Designing a minibinder for a Kingella kingae DUF4376 protein

The target, a DUF4376 domain-containing protein from Kingella kingae, possibly one domain of it: MILDDLTVTPSRPSSLHDWDNTSQTWQINAQRQAEQHAQNQATAWDNIKQMRYHNTHSGVFVPSVGKWFHTDDASRIQYIALQTMPQMPSSLQWKTMDNNFVPMSKALLSEILGAMVLHETADFANAEQHRAAMLASDNPLDYDFSGGWQEIYKEGV

The starting binder, 77 residues long: MSDPYDKIIKQFDMAFKVLKKYIDTPEIRELIREYKELKKRYKEGGATEEEIAKFLRKFGEVLLEHLEELPEIFRKN

Predicted structure:
């Protein structure tokens, strides 16, 4: 960037500042500041949504069998397809996230779907709480949205 | 408390708080009523693991009928 210093002026403090000839000082442009703040809020919200997506797609625990089940998009499609079938395929074994197998049944499938909806609803509610707090924050990009998410599968647990 | 059933109860509490704000059908109202009774028995030590599993299955079946409504509830962003 080439600065025109035909007058002796101090360096521009940031891109948010305009030179005011009357006061001979750099002044914050209020509209540009507001625009940057709104952009920061949008970025922070995108980051919160990415965490929500990760957390809703990283497994659910089904207590009745004591196992974690996959909740990625491919697995969700498989659960819905199985739910719509008139009969569960006989002797169907289903791989759990710890690489074990359990017999699949309509009852277990309903439990997996129930657990998935519970987990998803809780994480969506948590994301909205983070959004509201982030929007009220002076520094949206520094807002800590790490808390309140539902537990996900961790290998070796 | 690290009991997986304590975690499920907390999840139900949050889920129904959200659901009753956005989905008001007789089926959801009945599910909330049944949940309140189950939660009371659970807190008193009278709910079995099978009762909780049965309710989770019913919850999944009922909410599958409302799957399209869930994304709409959260689409306002």
């Amino acid at each position: 960037m080439i600065l025109d210093d035909l007058t002796v002026t101090p360096s521009r403090p940031s891109s948010l500042h305009d030179w005011d000839n009357t006061s001979q000082t750099w002044q914050i442009n209020a509209q540009r500041q507001a625009e940057q703040h709104a952009q920061n809020q949008a970025t922070a919200w995108d980051n919160i949504k990415q965490m929500r997506y990760h957390n809703t797609h990283s497994g659910v625990f089904v207590p009745s069998v004591g196992k974690w089940f996959h909740t990625d998009d491919a697995s969700r499609i498989q659960y819905i397809a199985l739910q719509t079938m008139p009969q569960m395929p006989s002797s169907l074994q289903w791989k759990t996230m710890d690489n074990n197998f359990v017999p699949m049944s309509k009852a277990l499938l309903s439990e997996i779907l129930g657990a998935m909806v519970l987990h998803e609803t809780a994480d969506f509610a948590n994301a909205e709480q983070h959004r509201a707090a982030m929007l009220a924050s002076d520094n949206p990009l520094d807002y800590d949205f790490s808390g309140g998410w539902q537990e996900i599968y961790k290998e070796g647990v | 408390m690290s009991d997986p059933y304590d975690k499920i109860i907390k999840q139900f509490d949050m889920a129904f708080k959200v659901l009753k704000k956005y989905i008001d059908t007789p089926e959801i109202r009945e599910l909330i009523r049944e949940y309140k009774e189950l939660k009371k028995r659970y807190k008193e030590g009278g709910a079995t693991e099978e009762e909780i599993a049965k309710f989770l299955r019913k919850f999944g079946e009922v909410l599958l009928e409302h799957l399209e409504e869930l994304p709409e509830i959260f689409r306002k962003n």

The site centered on a largely nonpolar helical stretch of the target, including G114, V117, L118 and T121, with target P63, Q83 and E151 around it. The binder met it with helices 1 and 3. All structures here were modeled, so every effect on binding is a prediction rather than a measurement. Each mutant was built on and compared with the template, meaning the best design up to that point.

Mutant 1. L70->K replaced a helix 3 leucine that only grazed target V117. Computed binding went down sharply, and no reliable pose emerged. Lysine may have put a charge among nonpolar side chains, or removed support for the binder's own fold.

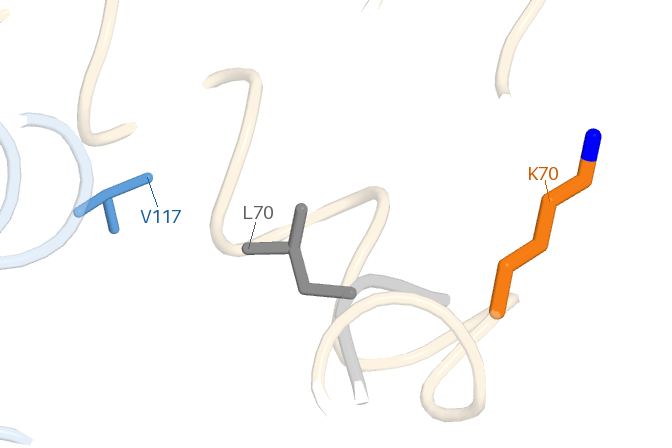
L70->K near target V117, overlaid on the template's pose, with the old side chain gray, the new one orange and target residues blue. Each close-up shows one of several predicted models, with close polar atoms joined by dashes; the text goes by what most predictions agree on, which may be fewer bonds.

Mutant 2. L56->V + F59->R + F74->W changed helix 3, where L56 lay against target E111, G114, A115 and L118, F59 against target G114, V117 and L118, and F74 against target F124. Computed binding fell steeply. The complex could not be modeled convincingly. Arginine on a nonpolar patch was one suspect, though the effects could not be separated.

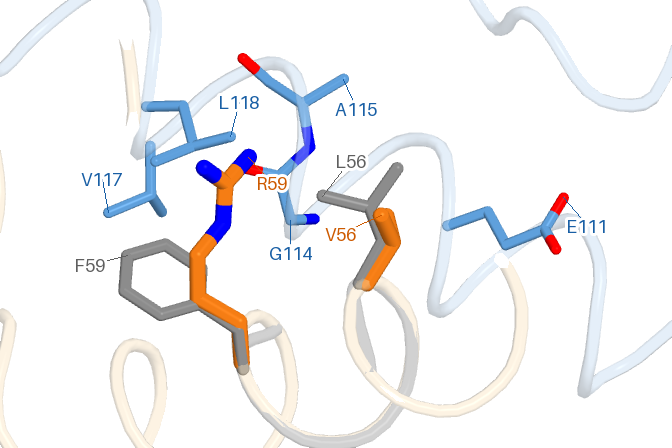
L56->V + F59->R, overlaid on the template's pose, with target E111, G114, A115, V117 and L118.

Mutant 3. L56->A + F59->E + F74->G altered the same binder residues, spanning the target helix from E111 to F124. The result was a large drop in computed binding, with no dependable pose. Alanine and glycine offer little to pack with, and glutamate is costly to bury, so each could have contributed.

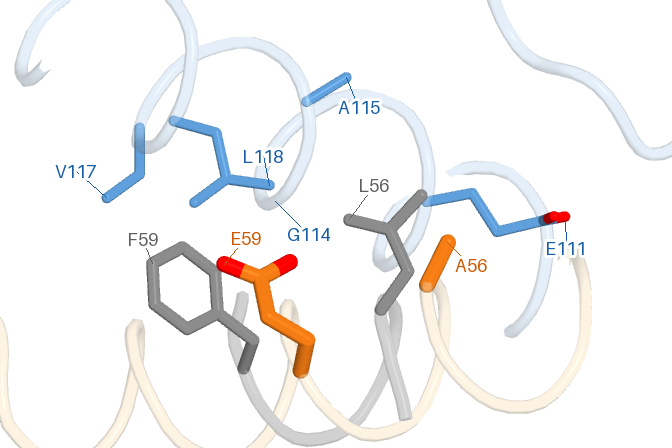
L56->A + F59->E beside target E111, G114, A115, V117 and L118.

Mutant 4. Y5->F + M14->E + L64->N involved both helices: Y5 rested on target P63, M14 on target A122 and L64 on target Q83. Computed binding went far down, leaving the docking uncertain. Trading two hydrophobic side chains for polar ones probably mattered more than losing the tyrosine hydroxyl.

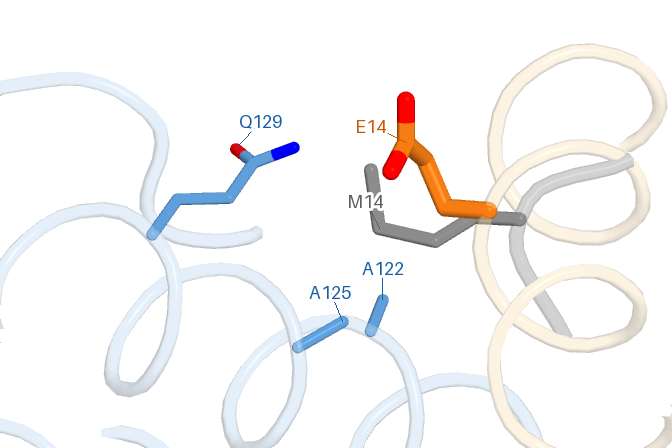
M14->E with target A122, A125 and Q129.

Mutant 5. F59->Y + L64->T + F74->M replaced the residues covering target G114, V117 and L118, target Q83, and target F124, respectively. Computed binding stayed about level, and the template was retained. Y59 kept target V117 and L118, lost G114 and hydrogen-bonded to T121. M74 still met target F124, while T64 only skimmed target Q83. Binder V18 and P71 gained contacts and L56 lost target E111, so gains and losses may have canceled.

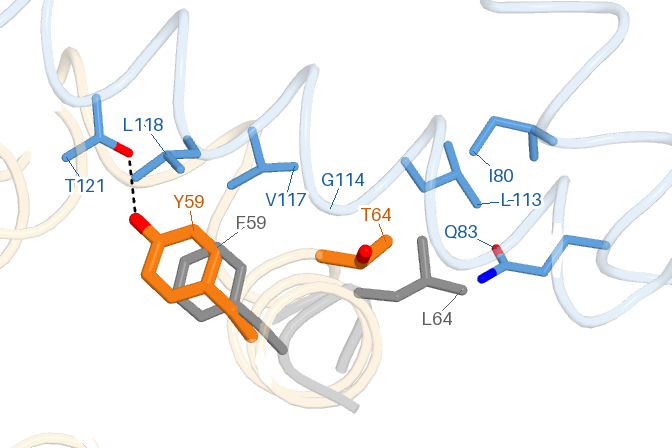
F59->Y + L64->T among target I80, Q83, L113, G114, V117, L118 and T121.

Mutant 6. F59->M alone exchanged the ring over target G114, V117 and L118 for a flexible chain. Down went computed binding, by a wide margin, and no trustworthy pose remained. Hydrophobicity alone was apparently insufficient. Glycine leaves a hollow on a helix surface, which a broad, rigid ring may fill better.

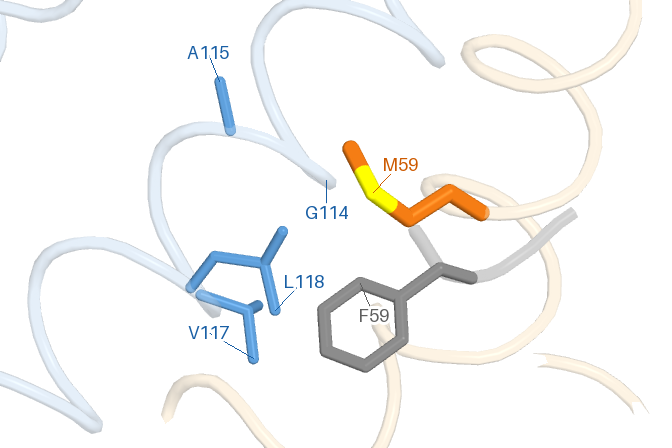
F59->M facing target G114, A115, V117 and L118.

Mutant 7. L64->F changed a helix 3 leucine that leaned on target Q83. Computed binding went up substantially, and this became the template. F64 kept target Q83 and also reached T84 and L113. The larger ring likely bridged the two target helices, burying surface that leucine had left uncovered.

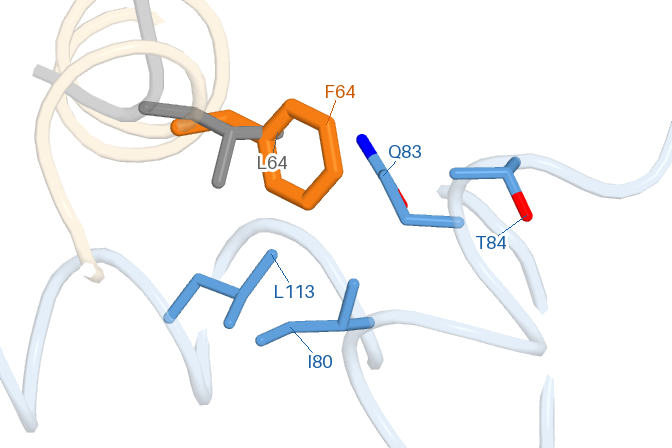
L64->F with target I80, Q83, T84 and L113.

Mutant 8. R57->E + G60->S + F74->L stayed within helix 3. R57 lay on target A107 and formed a salt bridge with E111, G60 brushed target S110 and G114, and F74 now met target T121 as well as F124. Computed binding dropped heavily, without a credible pose. Reversing the charge beside target E111 could have turned attraction into repulsion, and serine may have crowded the space glycine left.

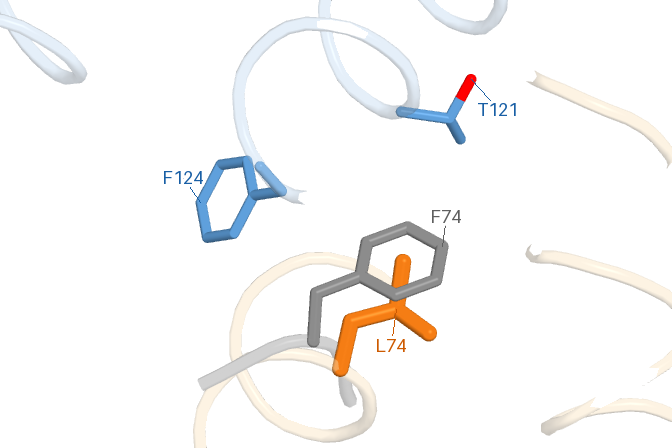
F74->L, overlaid on the template's pose, near target T121 and F124.

Mutant 9. Y5->H + L56->G + F74->I replaced the side chains on target P63, target E111 and G114, and target T121 and F124, respectively. A steep decline in computed binding followed, and the binder could not be placed reliably. Glycine was a plausible cause, since it both removes packing and tends to destabilize a helix.

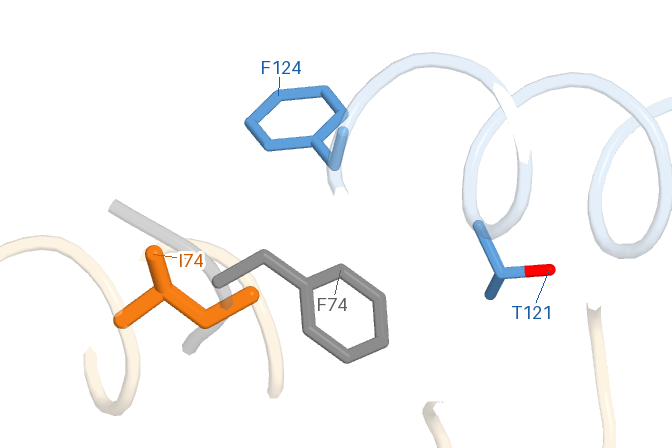
F74->I, overlaid on the template's pose, beside target T121 and F124.

Mutant 10. Y5->M + A53->R + L56->N revisited the contacts with target P63, E111 and G114, and added a change at A53, which lightly touched target S64 and E111. Computed binding sank a long way, with no settled pose. Polar asparagine may have substituted poorly for leucine, but the lost ring or the bulky arginine could also have been responsible.

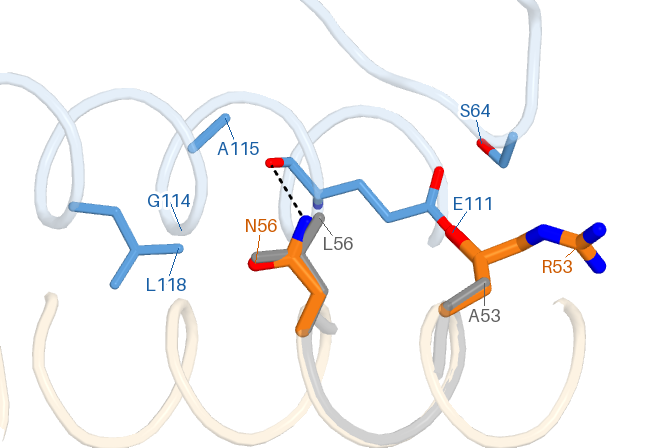
L56->N + A53->R with target S64, E111, G114, A115 and L118.

Mutant 11. K7->S + F59->R + F74->Q replaced the helix 1 lysine salt-bridged to target E151 and the two rings lying along target G114 to F124. Computed binding went down markedly, and the pose was unresolved. Giving up an ion pair while making two nonpolar contacts polar probably left too little to hold the complex.

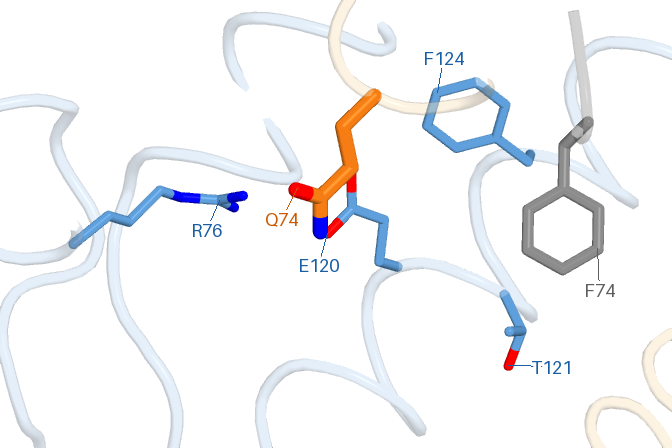
F74->Q, overlaid on the template's pose, with target R76, E120, T121 and F124.

Mutant 12. A15->V enlarged a helix 1 alanine that sat against target T121. Computed binding fell considerably. Yet V15 touched both target L118 and T121, and binder L56 picked up target A115, so the contacts did not explain the loss. Branched valine may have strained a tight fit, and it favors helices less than alanine does.

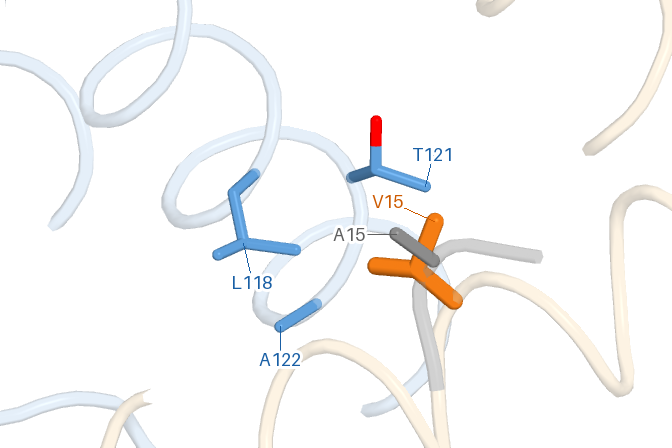
A15->V beside target L118, T121 and A122.

Mutant 13. F12->H + E61->Q + E68->R changed a helix 1 ring resting on target L118, a glutamate grazing target S110 and another with no lasting target contact. Computed binding suffered a large fall, and no convincing pose was found. Polar histidine may have sat badly beside target L118, although the shift in charge could also have mattered.

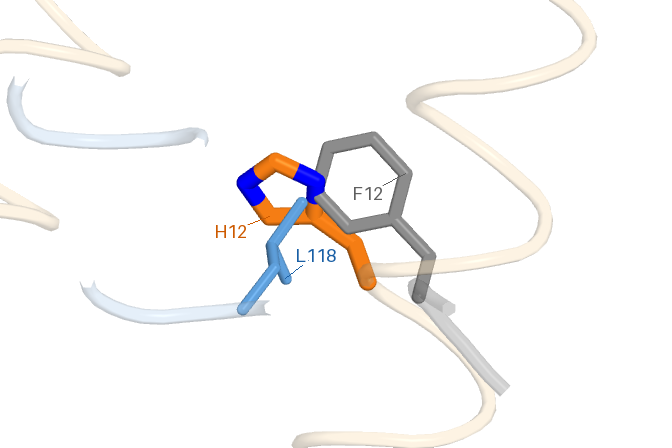
F12->H next to target L118.

Mutant 14. A53->L + L56->T + N77->K covered the alanine near target S64 and E111, the leucine on target E111 and G114, and the terminal asparagine that brushed target E128. Computed binding went down a great deal. L53 settled against target S64, but T56 kept only target G114, K77 had no stable partner, and binder P4 lost target F61. The shorter threonine perhaps loosened the fit.

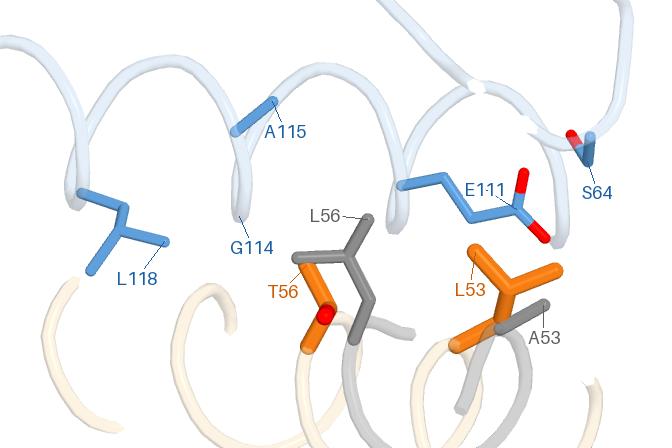
L56->T + A53->L among target S64, E111, G114, A115 and L118.

Mutant 15. F12->L + A53->T + L67->R replaced the ring on target L118 and two residues in light contact, A53 with target S64 and E111, and L67 with target I80. Computed binding went up, and all three mutations entered the template. L12 still met target L118, T53 pressed on target S64 and R67 skimmed target I80 and T84, while binder L56 lost target E111. These modest shifts did not identify the source of the gain.

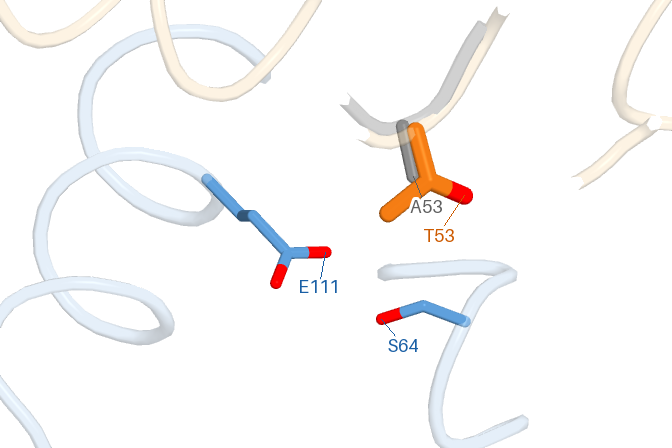
A53->T with target S64 and E111.

Mutant 16. L12->A + M14->I + L63->M altered the residues against target L118, target T121 and A122, and target V117, respectively. Computed binding rose, making this the new template. A12 only grazed target L118, while I14 and M63 kept their predecessors' partners. Binder Q11 now nestled against target Q150, L56 regained target E111 and R67 rested on target I80. A smaller residue 12 may have let the helices settle, though no mutation was tested alone.

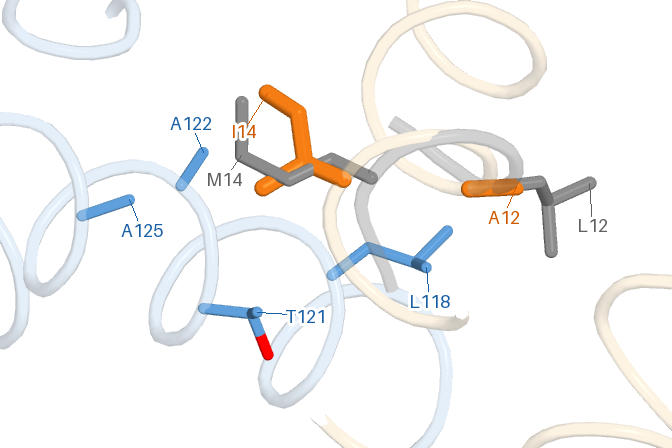
M14->I + L12->A near target L118, T121, A122 and A125.

Mutant 17. I14->T + E61->Q + F74->I changed the residues on target T121 and A122, near target S110, and on target E120, T121 and F124, respectively. Computed binding hardly moved, so the template stood. T14 only brushed target T121, A122 and A125, Q61 still grazed target S110, and I74 preserved the ring's contacts. Position 74 apparently did not require an aromatic side chain.

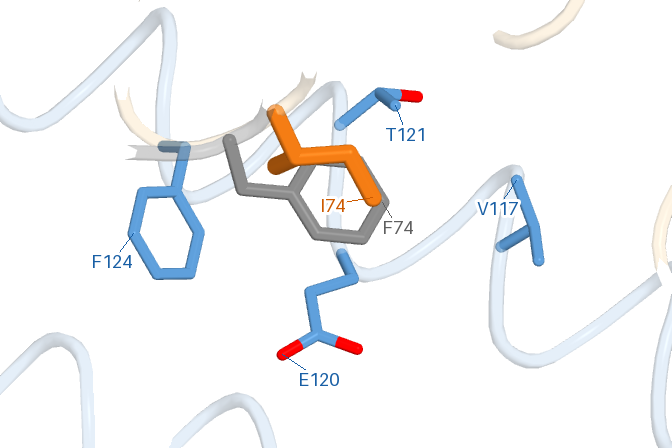
F74->I with target V117, E120, T121 and F124.

Mutant 18. I8->L + A15->E + F74->Y replaced the residues meeting target P63, target T121, and target E120, T121 and F124, respectively. Computed binding plunged, and no reliable pose was obtained. Glutamate was a likely cause, bringing bulk and charge where even valine had fared poorly, but it was not isolated.

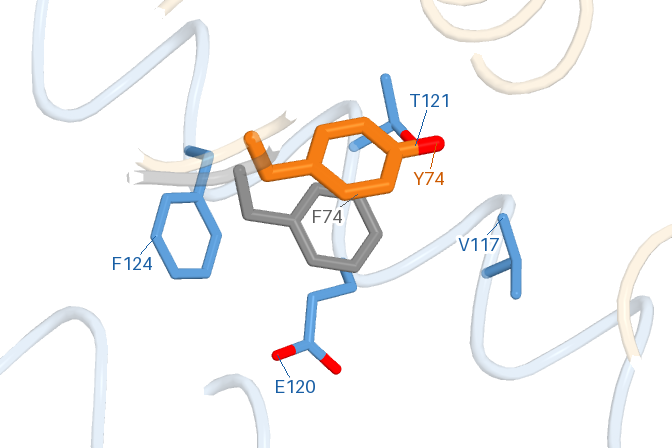
F74->Y, overlaid on the template's pose, with target V117, E120, T121 and F124.

The best design was mutant 16, carrying F12->A + M14->I + A53->T + L63->M + L64->F + L67->R relative to the start. Its computed binding was far higher, and its interface was modeled with confidence.

Its sequence: MSDPYDKIIKQADIAFKVLKKYIDTPEIRELIREYKELKKRYKEGGATEEEITKFLRKFGEVMFEHREELPEIFRKN

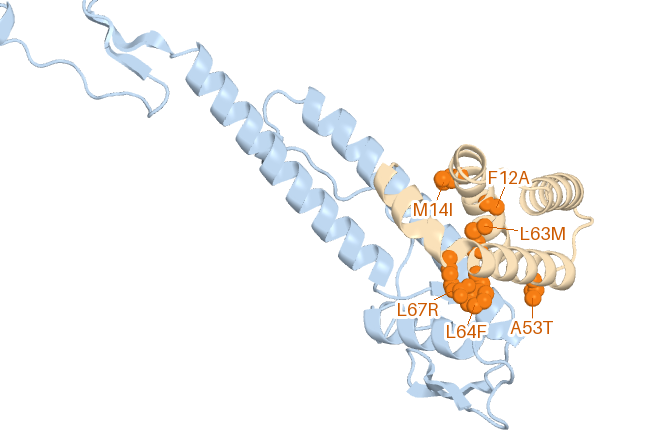
The final complex, with the target pale blue, the binder pale orange and side chains differing from the start as orange spheres.

The predictions favored two aromatic anchors on binder helix 3: position 59 over target G114, V117 and L118, and phenylalanine 64 across target I80, Q83, T84 and L113. On helix 1, they favored a small alanine at 15 against target T121. These preferences rested on single mutations.

Combined mutations gave weaker support for leucine at binder position 56 and a nonpolar side chain at 74, beside target F124. Binder position 12 did not need to be large. The final model also retained binder P4, Y5 and I8 on target P63, a hydrogen bond from binder Q11 to target Q150, and salt bridges from binder K7 and R57 to target E151 and E111. Overall, the predictions favored avoiding methionine or a charge at binder position 59, extra bulk at 15, small or polar residues at 56, lysine at 70, and probably an acid facing target E111.